Student: Which surface does this antibody Fv cover on its target, a DUF2283 domain-containing protein from unclassified Elusimicrobiota?

The target: MKISFDEKADAMYIQFQESNNAIKETIKIKDGFLVDIGTDGKVFGIEILDASKKIPKENIGKLDIDFPVRVAV

The starting design: VH: QVHLQQSGAELMKPGASVKISCKATGYTVTDYYMEWVKQRPGHGLEWLGEIYPKYGLIHYNEKFKGKATFTTDTSSNTAYMQLSSLTSEDSAVYYCSRDEGGETMAYWGQGTSVTVSS VL: DIVMTQATPSIPVTPGESVSISCRSNKSLRRMSGRNALYWFLQRPGQSPRLLIFRGSERSSGVPDRFSGSGSGTAFTLRISRVEAADVGIYFCLQDLTLSMTFGAGTKLELK

The two are predicted to dock like this:
Amino acid sequence: MKISFDEKADAMYIQFQESNNAIKETIKIKDGFLVDIGTDGKVFGIEILDASKKIPKENIGKLDIDFPVRVAV
Amino acid sequence: QVHLQQSGAELMKPGASVKISCKATGYTVTDYYMEWVKQRPGHGLEWLGEIYPKYGLIHYNEKFKGKATFTTDTSSNTAYMQLSSLTSEDSAVYYCSRDEGGETMAYWGQGTSVTVSS
Amino acid sequence: DIVMTQATPSIPVTPGESVSISCRSNKSLRRMSGRNALYWFLQRPGQSPRLLIFRGSERSSGVPDRFSGSGSGTAFTLRISRVEAADVGIYFCLQDLTLSMTFGAGTKLELK
Repeated sequence: MKISFDEKADAMYIQFQESNNAIKETIKIKDGFLVDIGTDGKVFGIEILDASKKIPKENIGKLDIDFPVRVAV
Repeated sequence: QVHLQQSGAELMKPGASVKISCKATGYTVTDYYMEWVKQRPGHGLEWLGEIYPKYGLIHYNEKFKGKATFTTDTSSNTAYMQLSSLTSEDSAVYYCSRDEGGETMAYWGQGTSVTVSS
Repeated sequence: DIVMTQATPSIPVTPGESVSISCRSNKSLRRMSGRNALYWFLQRPGQSPRLLIFRGSERSSGVPDRFSGSGSGTAFTLRISRVEAADVGIYFCLQDLTLSMTFGAGTKLELK
């Protein structure tokens, strides 16, 4: 999973799959919320437009990862 | 093989409502976005909105909020657009158009002329 | 709304010439995937619009290779090599980045 922010475009992207070639279609949920669906029918990625208006400025660029335990203990 | 067949020309009185049909063949109408577009001389092309029945999504252009209503009849594989409270501003050619994945408006109906008499 | 500007309303051409049609937006149309949300359509006299170019530069099926799209972000160009009589009509650009899709006003291509 890759999270990217383009400051010039004010856009955030959350990518769940590796290849841009795998996008079948884009679904617009709300203005500025786009879901790319892969050719396998699964979510390829989510784009947030005008991200500074939807996410508190102080939290853009912060990442706090809470992973479920998946490593063999 | 994808084809969109629209209903015929309509002559309407002010204040009436009209319902334009767009019959889809070669695919299932619920599985793709259907776009609706208005064309008047001197105003170019205007996007009215879109419907994606599979996902329950309907988006209207703010300018046409309350004017246009989109529905789909799965049994006849037909999309509809209703225009309400008709005025001379509604006299135009109206198109349905289907997206094809990343190809927005890849297939077009032949257009339906609506004329609102004054 | 994103404003799409086609600054030239009409371009006279002689068959066999090459021509370029411009489209500009007031905001970048480039998605973070690298895809431009920009499309070109041709409407020949008496016909429905036809998709020519999607994603700024990709030809739709059946479109001759003498049509090419270029540009990125806010400035896009449709180039037509060796114009033919069948290319006469109005060319529109469209953005579909936002929920409120918008067309340019169109550029009419006409024979001299």

Tutor: Mostly strands: the stretch from I23 to K30, the loop residue D31, and a patch including S4, F5, D6, A11, Y13, L34, D36, E47 and L49. Target residues have no prefix, while H: and L: mark the binder's heavy and light chains, each numbered sequentially. Every structure and outcome here is a model's prediction, not a laboratory measurement.

Student: The first round is H:Y55→F, in CDR-H2, where the tyrosine rests against I27. How is binding affected?

Tutor: Negatively, the prediction says, so the starting design remains our reference. The model can't place the variant reliably. Only a hydroxyl is removed, so that group may matter, though the contact with I27 doesn't explain why.

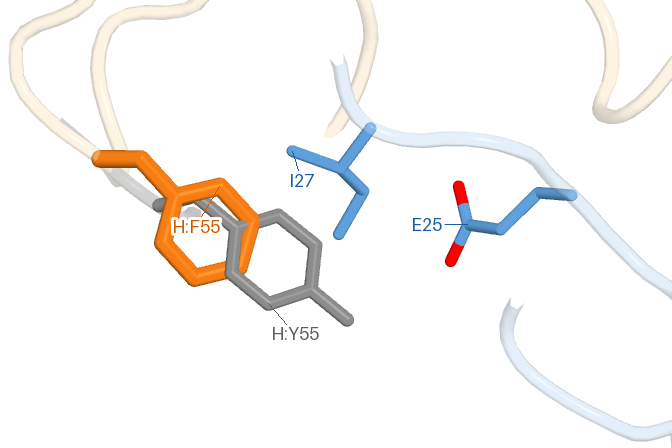
H:Y55→F near E25 and I27, with the old side chain gray, the new one orange and target residues blue. Only one of the repeated predictions is pictured each time, with dashes for its possible hydrogen bonds; a bond that most other predictions lack is treated as absent in the text.

Student: In CDR-L1, L:R31 forms salt bridges with D36 and E47, hydrogen-bonds to T26, and lies against L34 and E47. Briefly: L:R31→L and binding?

Tutor: Predicted to impair it severely. No dependable pose emerges. Leucine is shorter and uncharged, so it presumably leaves those acids without a partner.

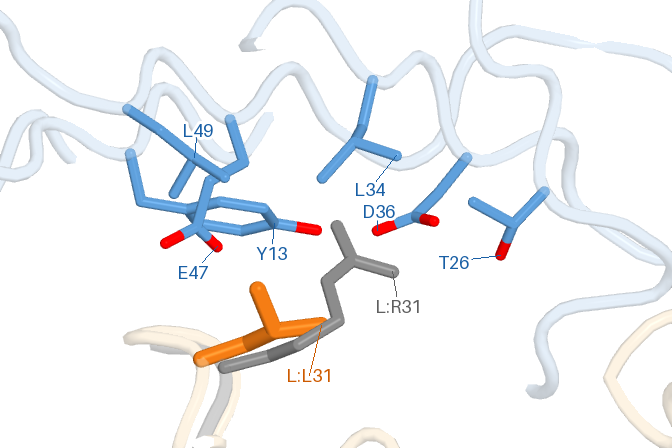
L:R31→L with T26, L34, D36 and E47.

Student: Next door, L:M32 nestles among S4, F5, D6, A11, M12, Y13 and E47, its backbone hydrogen-bonded to E47. L:M32→L: keep or toss?

Tutor: Toss; predicted binding is far worse, and the binder's placement becomes uncertain. Both residues are hydrophobic, but methionine's slender, flexible chain probably fits where branched leucine can't.

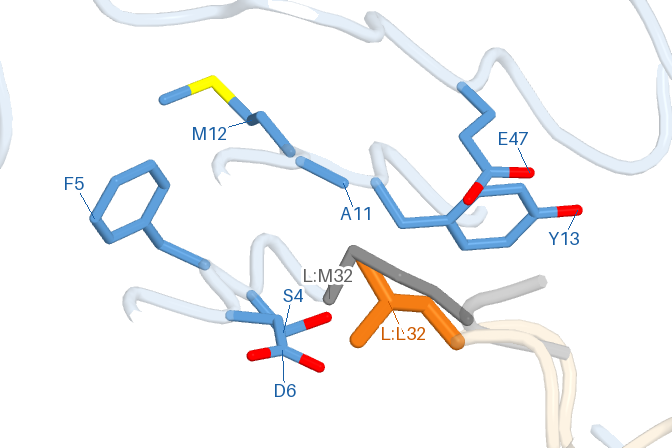
L:M32→L among S4, F5, D6, A11, M12, Y13 and E47.

Student: H:G102, in CDR-H3, only grazes K24. Would H:G102→L bind more weakly than the reference, or more strongly?

Tutor: More strongly, the model expects, and this becomes the reference. The leucine settles against K24 and E25, although L:R35 loses its contact with I23. It likely fills empty space beside the hydrocarbon stems of those charged residues.

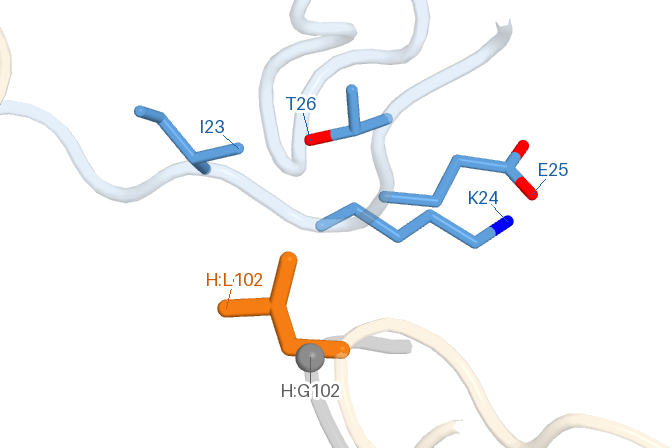
H:G102→L beside I23, K24, E25 and T26.

Student: What does L:R31→K do to binding? The arginine still engages T26, L34, D36 and E47.

Tutor: It lowers predicted binding. Lysine touches E47 but makes neither the salt bridges nor the bond to T26. H:L102 gains I23, while L:M32 loses M12. Charge alone seems insufficient without arginine's reach and broad guanidinium group.

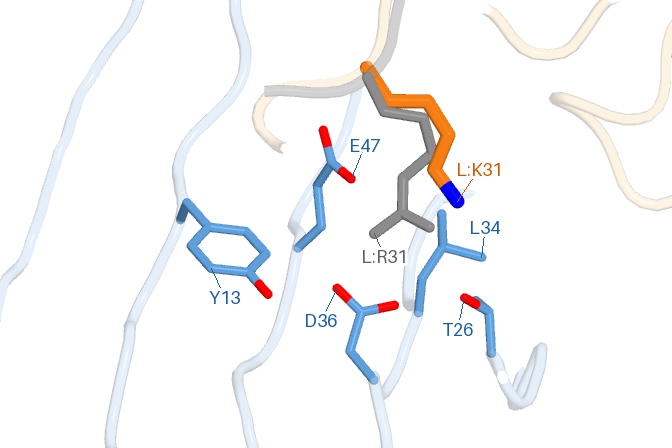
L:R31→K with T26, L34, D36 and E47.

Student: L:L97, in CDR-L3, leans on L49. In short, L:L97→T and binding?

Tutor: Impairs it, in the model. Threonine hardly reaches L49. The bonds from L:R31 to T26 and L:D96 to K28 also go, despite new links from H:E50 and H:H59 to K28. A small polar residue is probably a poor partner for a hydrophobic leucine.

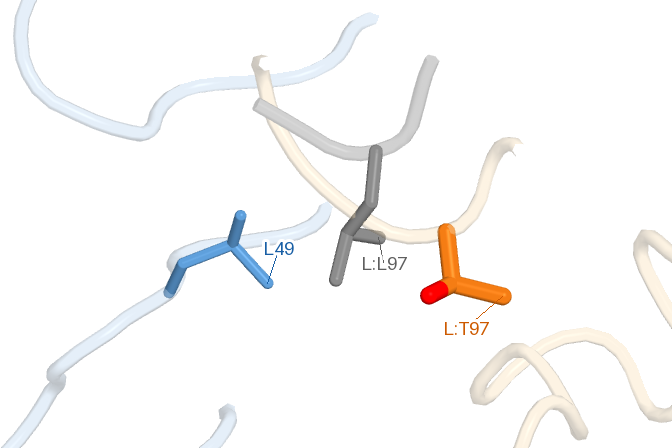
L:L97→T next to L49.

Student: L:R31→N replaces the arginine that pairs with D36 and E47. Keep or toss?

Tutor: Toss; computed binding falls sharply, and the model finds no pose it trusts. Asparagine can donate hydrogen bonds, but it is neutral and probably too short to span this site.

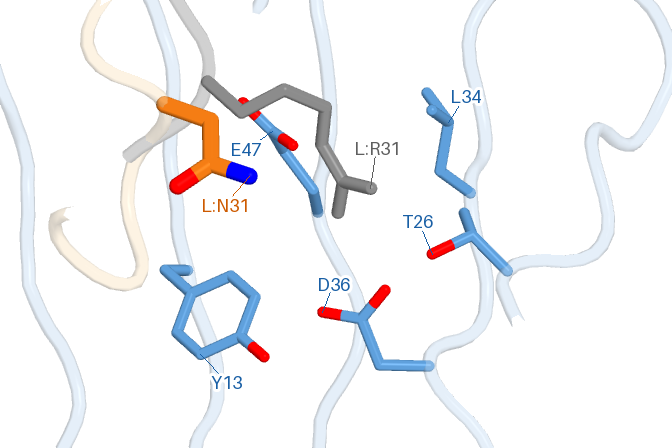
L:R31→N with T26, L34, D36 and E47.

Student: The same arginine also lies along L34 and E47. Would L:R31→F bind more weakly or more strongly?

Tutor: Much more weakly, by prediction. The ring retains only a contact with E47, and L:M32 loses M12. Flat bulk apparently can't replace charge pairing.

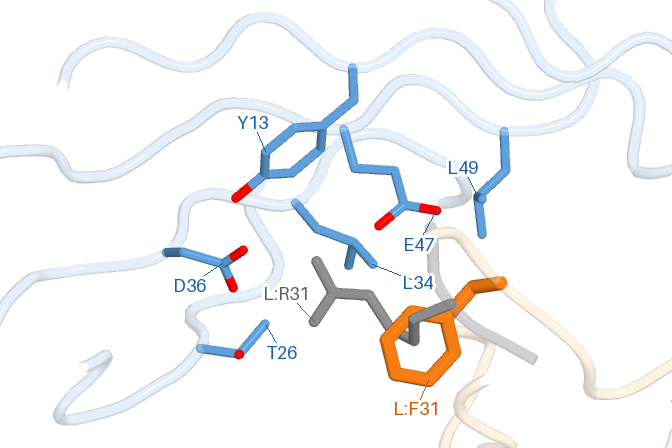
L:R31→F with Y13, L34, D36, E47 and L49.

Student: H:L57, in CDR-H2, just brushes I27, K28 and I29. How does H:L57→R affect binding?

Tutor: Negatively, as modelled. Arginine lies against I29 and hydrogen-bonds to its backbone, and L:D96 gains a salt bridge with K28, but L:R31 loses its bond to T26. The contacts don't clearly explain the decline; extra positive charge near K28 and K30 may be unwelcome.

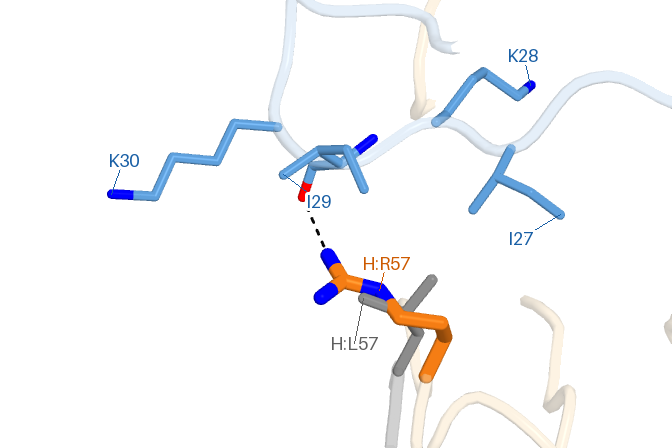
H:L57→R beside I27, K28, I29 and K30.

Student: H:Y33, in CDR-H1, hydrogen-bonds to the backbone of K28. Briefly: H:Y33→G and binding?

Tutor: Predicted to improve it, so the new reference carries this along with H:L102. Glycine makes no lasting contact itself, but H:Y55 now rests on E25 and hydrogen-bonds to it. H:H59 stops pressing against K28, and H:K54 comes near the like-charged K24. Removing the ring may let CDR-H2 settle better, at the cost of those compromises.

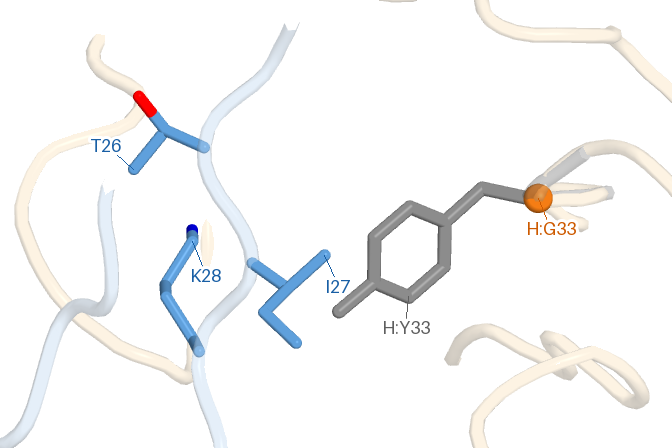
H:Y33→G near T26, I27 and K28.

Student: In this reference, L:R31 touches L34 and forms salt bridges with D36 and E47. L:R31→Q: keep or toss?

Tutor: Toss; predicted binding is much poorer. Glutamine only skims L34 and E47. L:K27 gains a salt bridge with D50, but H:L57 loses I27 and L:D96 loses its backbone bond to K28. Again, the site seems to need both charge and reach.

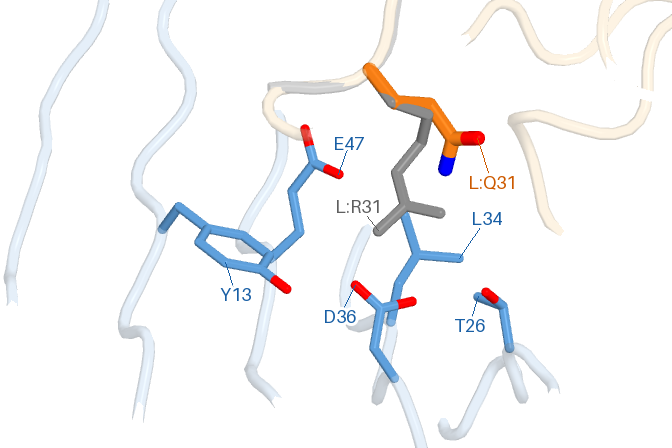
L:R31→Q with T26, L34, D36 and E47.

Student: H:H59, in CDR-H2, now hydrogen-bonds to the backbone of K28. Is H:H59→Q a weaker binder or a stronger one?

Tutor: Probably neither; the predictions are roughly equal, and the reference stands. Glutamine bonds to the backbone of both K28 and I29. Either polar side chain seems able to serve this edge, and the added bond brings no evident gain.

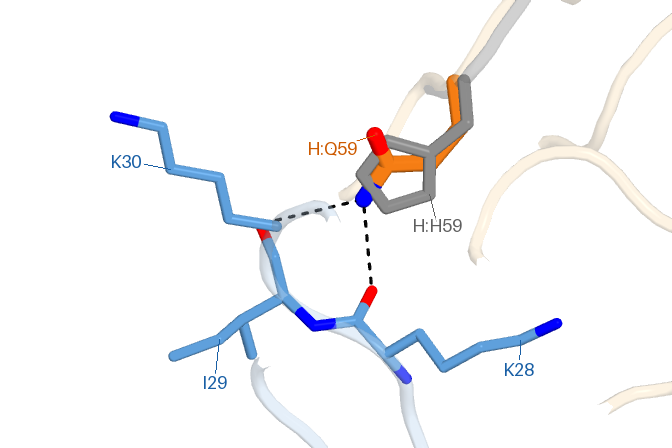
H:H59→Q beside K28, I29 and K30.

Student: L:T98, in CDR-L3, bonds to K28 through its backbone. How is binding affected by L:T98→Q?

Tutor: It isn't, really, in the prediction, so threonine stays. Glutamine preserves that bond, presumably because it depends on the main chain, which both residues share.

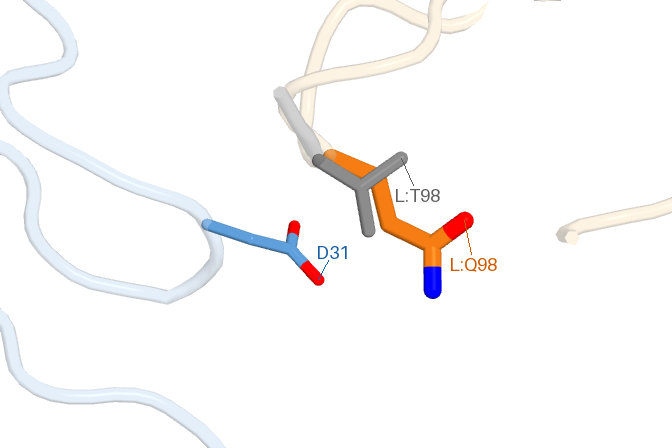
L:T98→Q near D31.

Student: L:M101, also in CDR-L3, makes only slight contact with K28. In short, L:M101→F and binding?

Tutor: No real effect is predicted, and methionine stays. Phenylalanine is just as marginal to K28, which may explain the tolerance. Elsewhere, L:K27 pairs with D50, while H:Y52 on E25, H:L57 on I27 and L:T98's bond to K28 are weakened or lost.

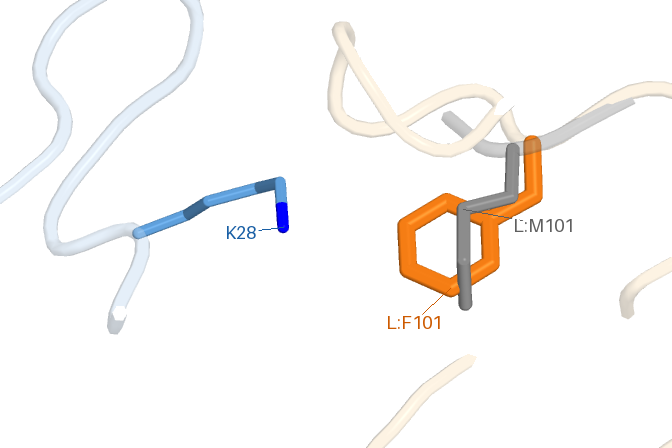
L:M101→F near K28.

Student: L:T98→G removes the side chain from the residue whose backbone bonds to K28. Keep or toss?

Tutor: Toss; modelled binding worsens. The backbone bonds to the target's G32 instead. H:E50 and H:H59 gain contacts with K28, and H:L57 with I29, but H:Y52 and H:Y55 no longer rest on E25. Since glutamine is tolerated, glycine's flexibility may be the problem, letting the loop shift.

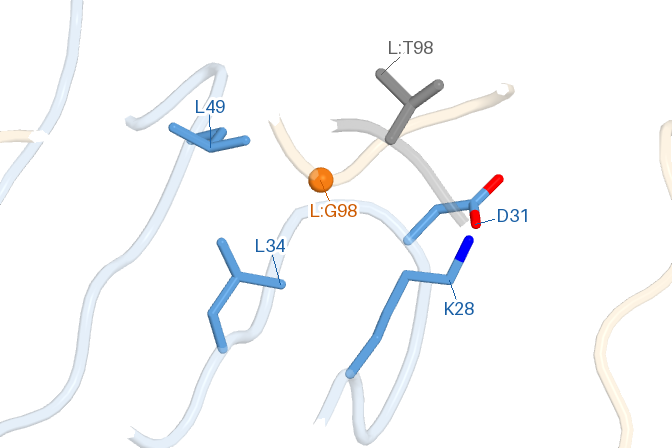
L:T98→G with K28, D31, L34 and L49.

Student: L:D96, in CDR-L3, now holds K28 by a salt bridge and a backbone hydrogen bond. Would L:D96→W bind more weakly or more strongly?

Tutor: Far more weakly, the model expects. Tryptophan keeps the backbone bond and lies against K28, but the salt bridge is gone. H:L102 gains a backbone bond with K24, while H:Y52 eases off E25 and H:L57 off I27. Lost charge pairing and added bulk could both contribute.

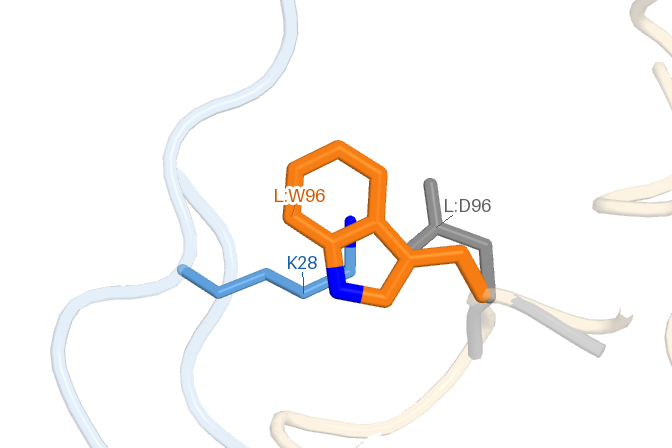
L:D96→W next to K28.

Student: Which design comes out best overall?

Tutor: The one carrying H:Y33→G/H:G102→L. It is predicted to bind far better than the start, and its modelled interface is confident.

Its sequence: VH: QVHLQQSGAELMKPGASVKISCKATGYTVTDYGMEWVKQRPGHGLEWLGEIYPKYGLIHYNEKFKGKATFTTDTSSNTAYMQLSSLTSEDSAVYYCSRDEGLETMAYWGQGTSVTVSS VL: DIVMTQATPSIPVTPGESVSISCRSNKSLRRMSGRNALYWFLQRPGQSPRLLIFRGSERSSGVPDRFSGSGSGTAFTLRISRVEAADVGIYFCLQDLTLSMTFGAGTKLELK

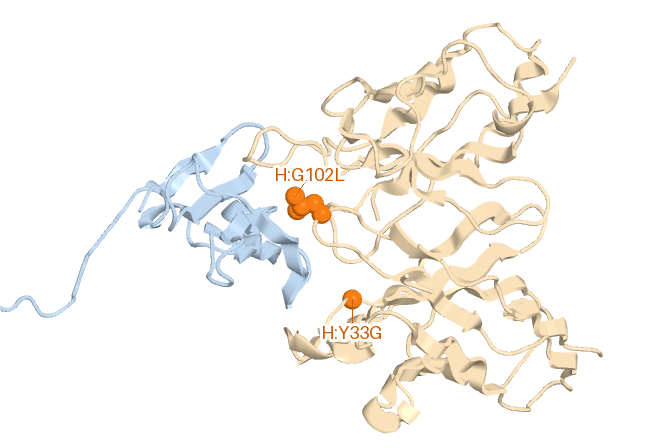
The whole final complex, with the target pale blue, the binder pale orange and the positions changed from the start as orange spheres.

Student: So what does this target want from a binder?

Tutor: The predictions favor three light-chain anchors: arginine at L:31 for D36 and E47, unbranched methionine at L:32 for the patch around A11 and Y13, and aspartate at L:96 for K28. Every replacement tried at L:31 fares worse, with lysine the least damaging. Leucine at L:97 suits L49, and the backbones of L:98 and L:99 bond to K28 and D31.

On the heavy chain, they favor leucine at H:102 against K24 and E25, and glycine over tyrosine at H:33. Tyrosines at H:52 and H:55 cover E25 and I27, though only H:55 is tested. There is room for glutamine at H:59 or L:98, and for phenylalanine at L:101.

They disfavor removing the hydroxyl at H:55, arginine at H:57, threonine at L:97, glycine at L:98 and, above all, trading the anchors' charge or shape for hydrophobic bulk.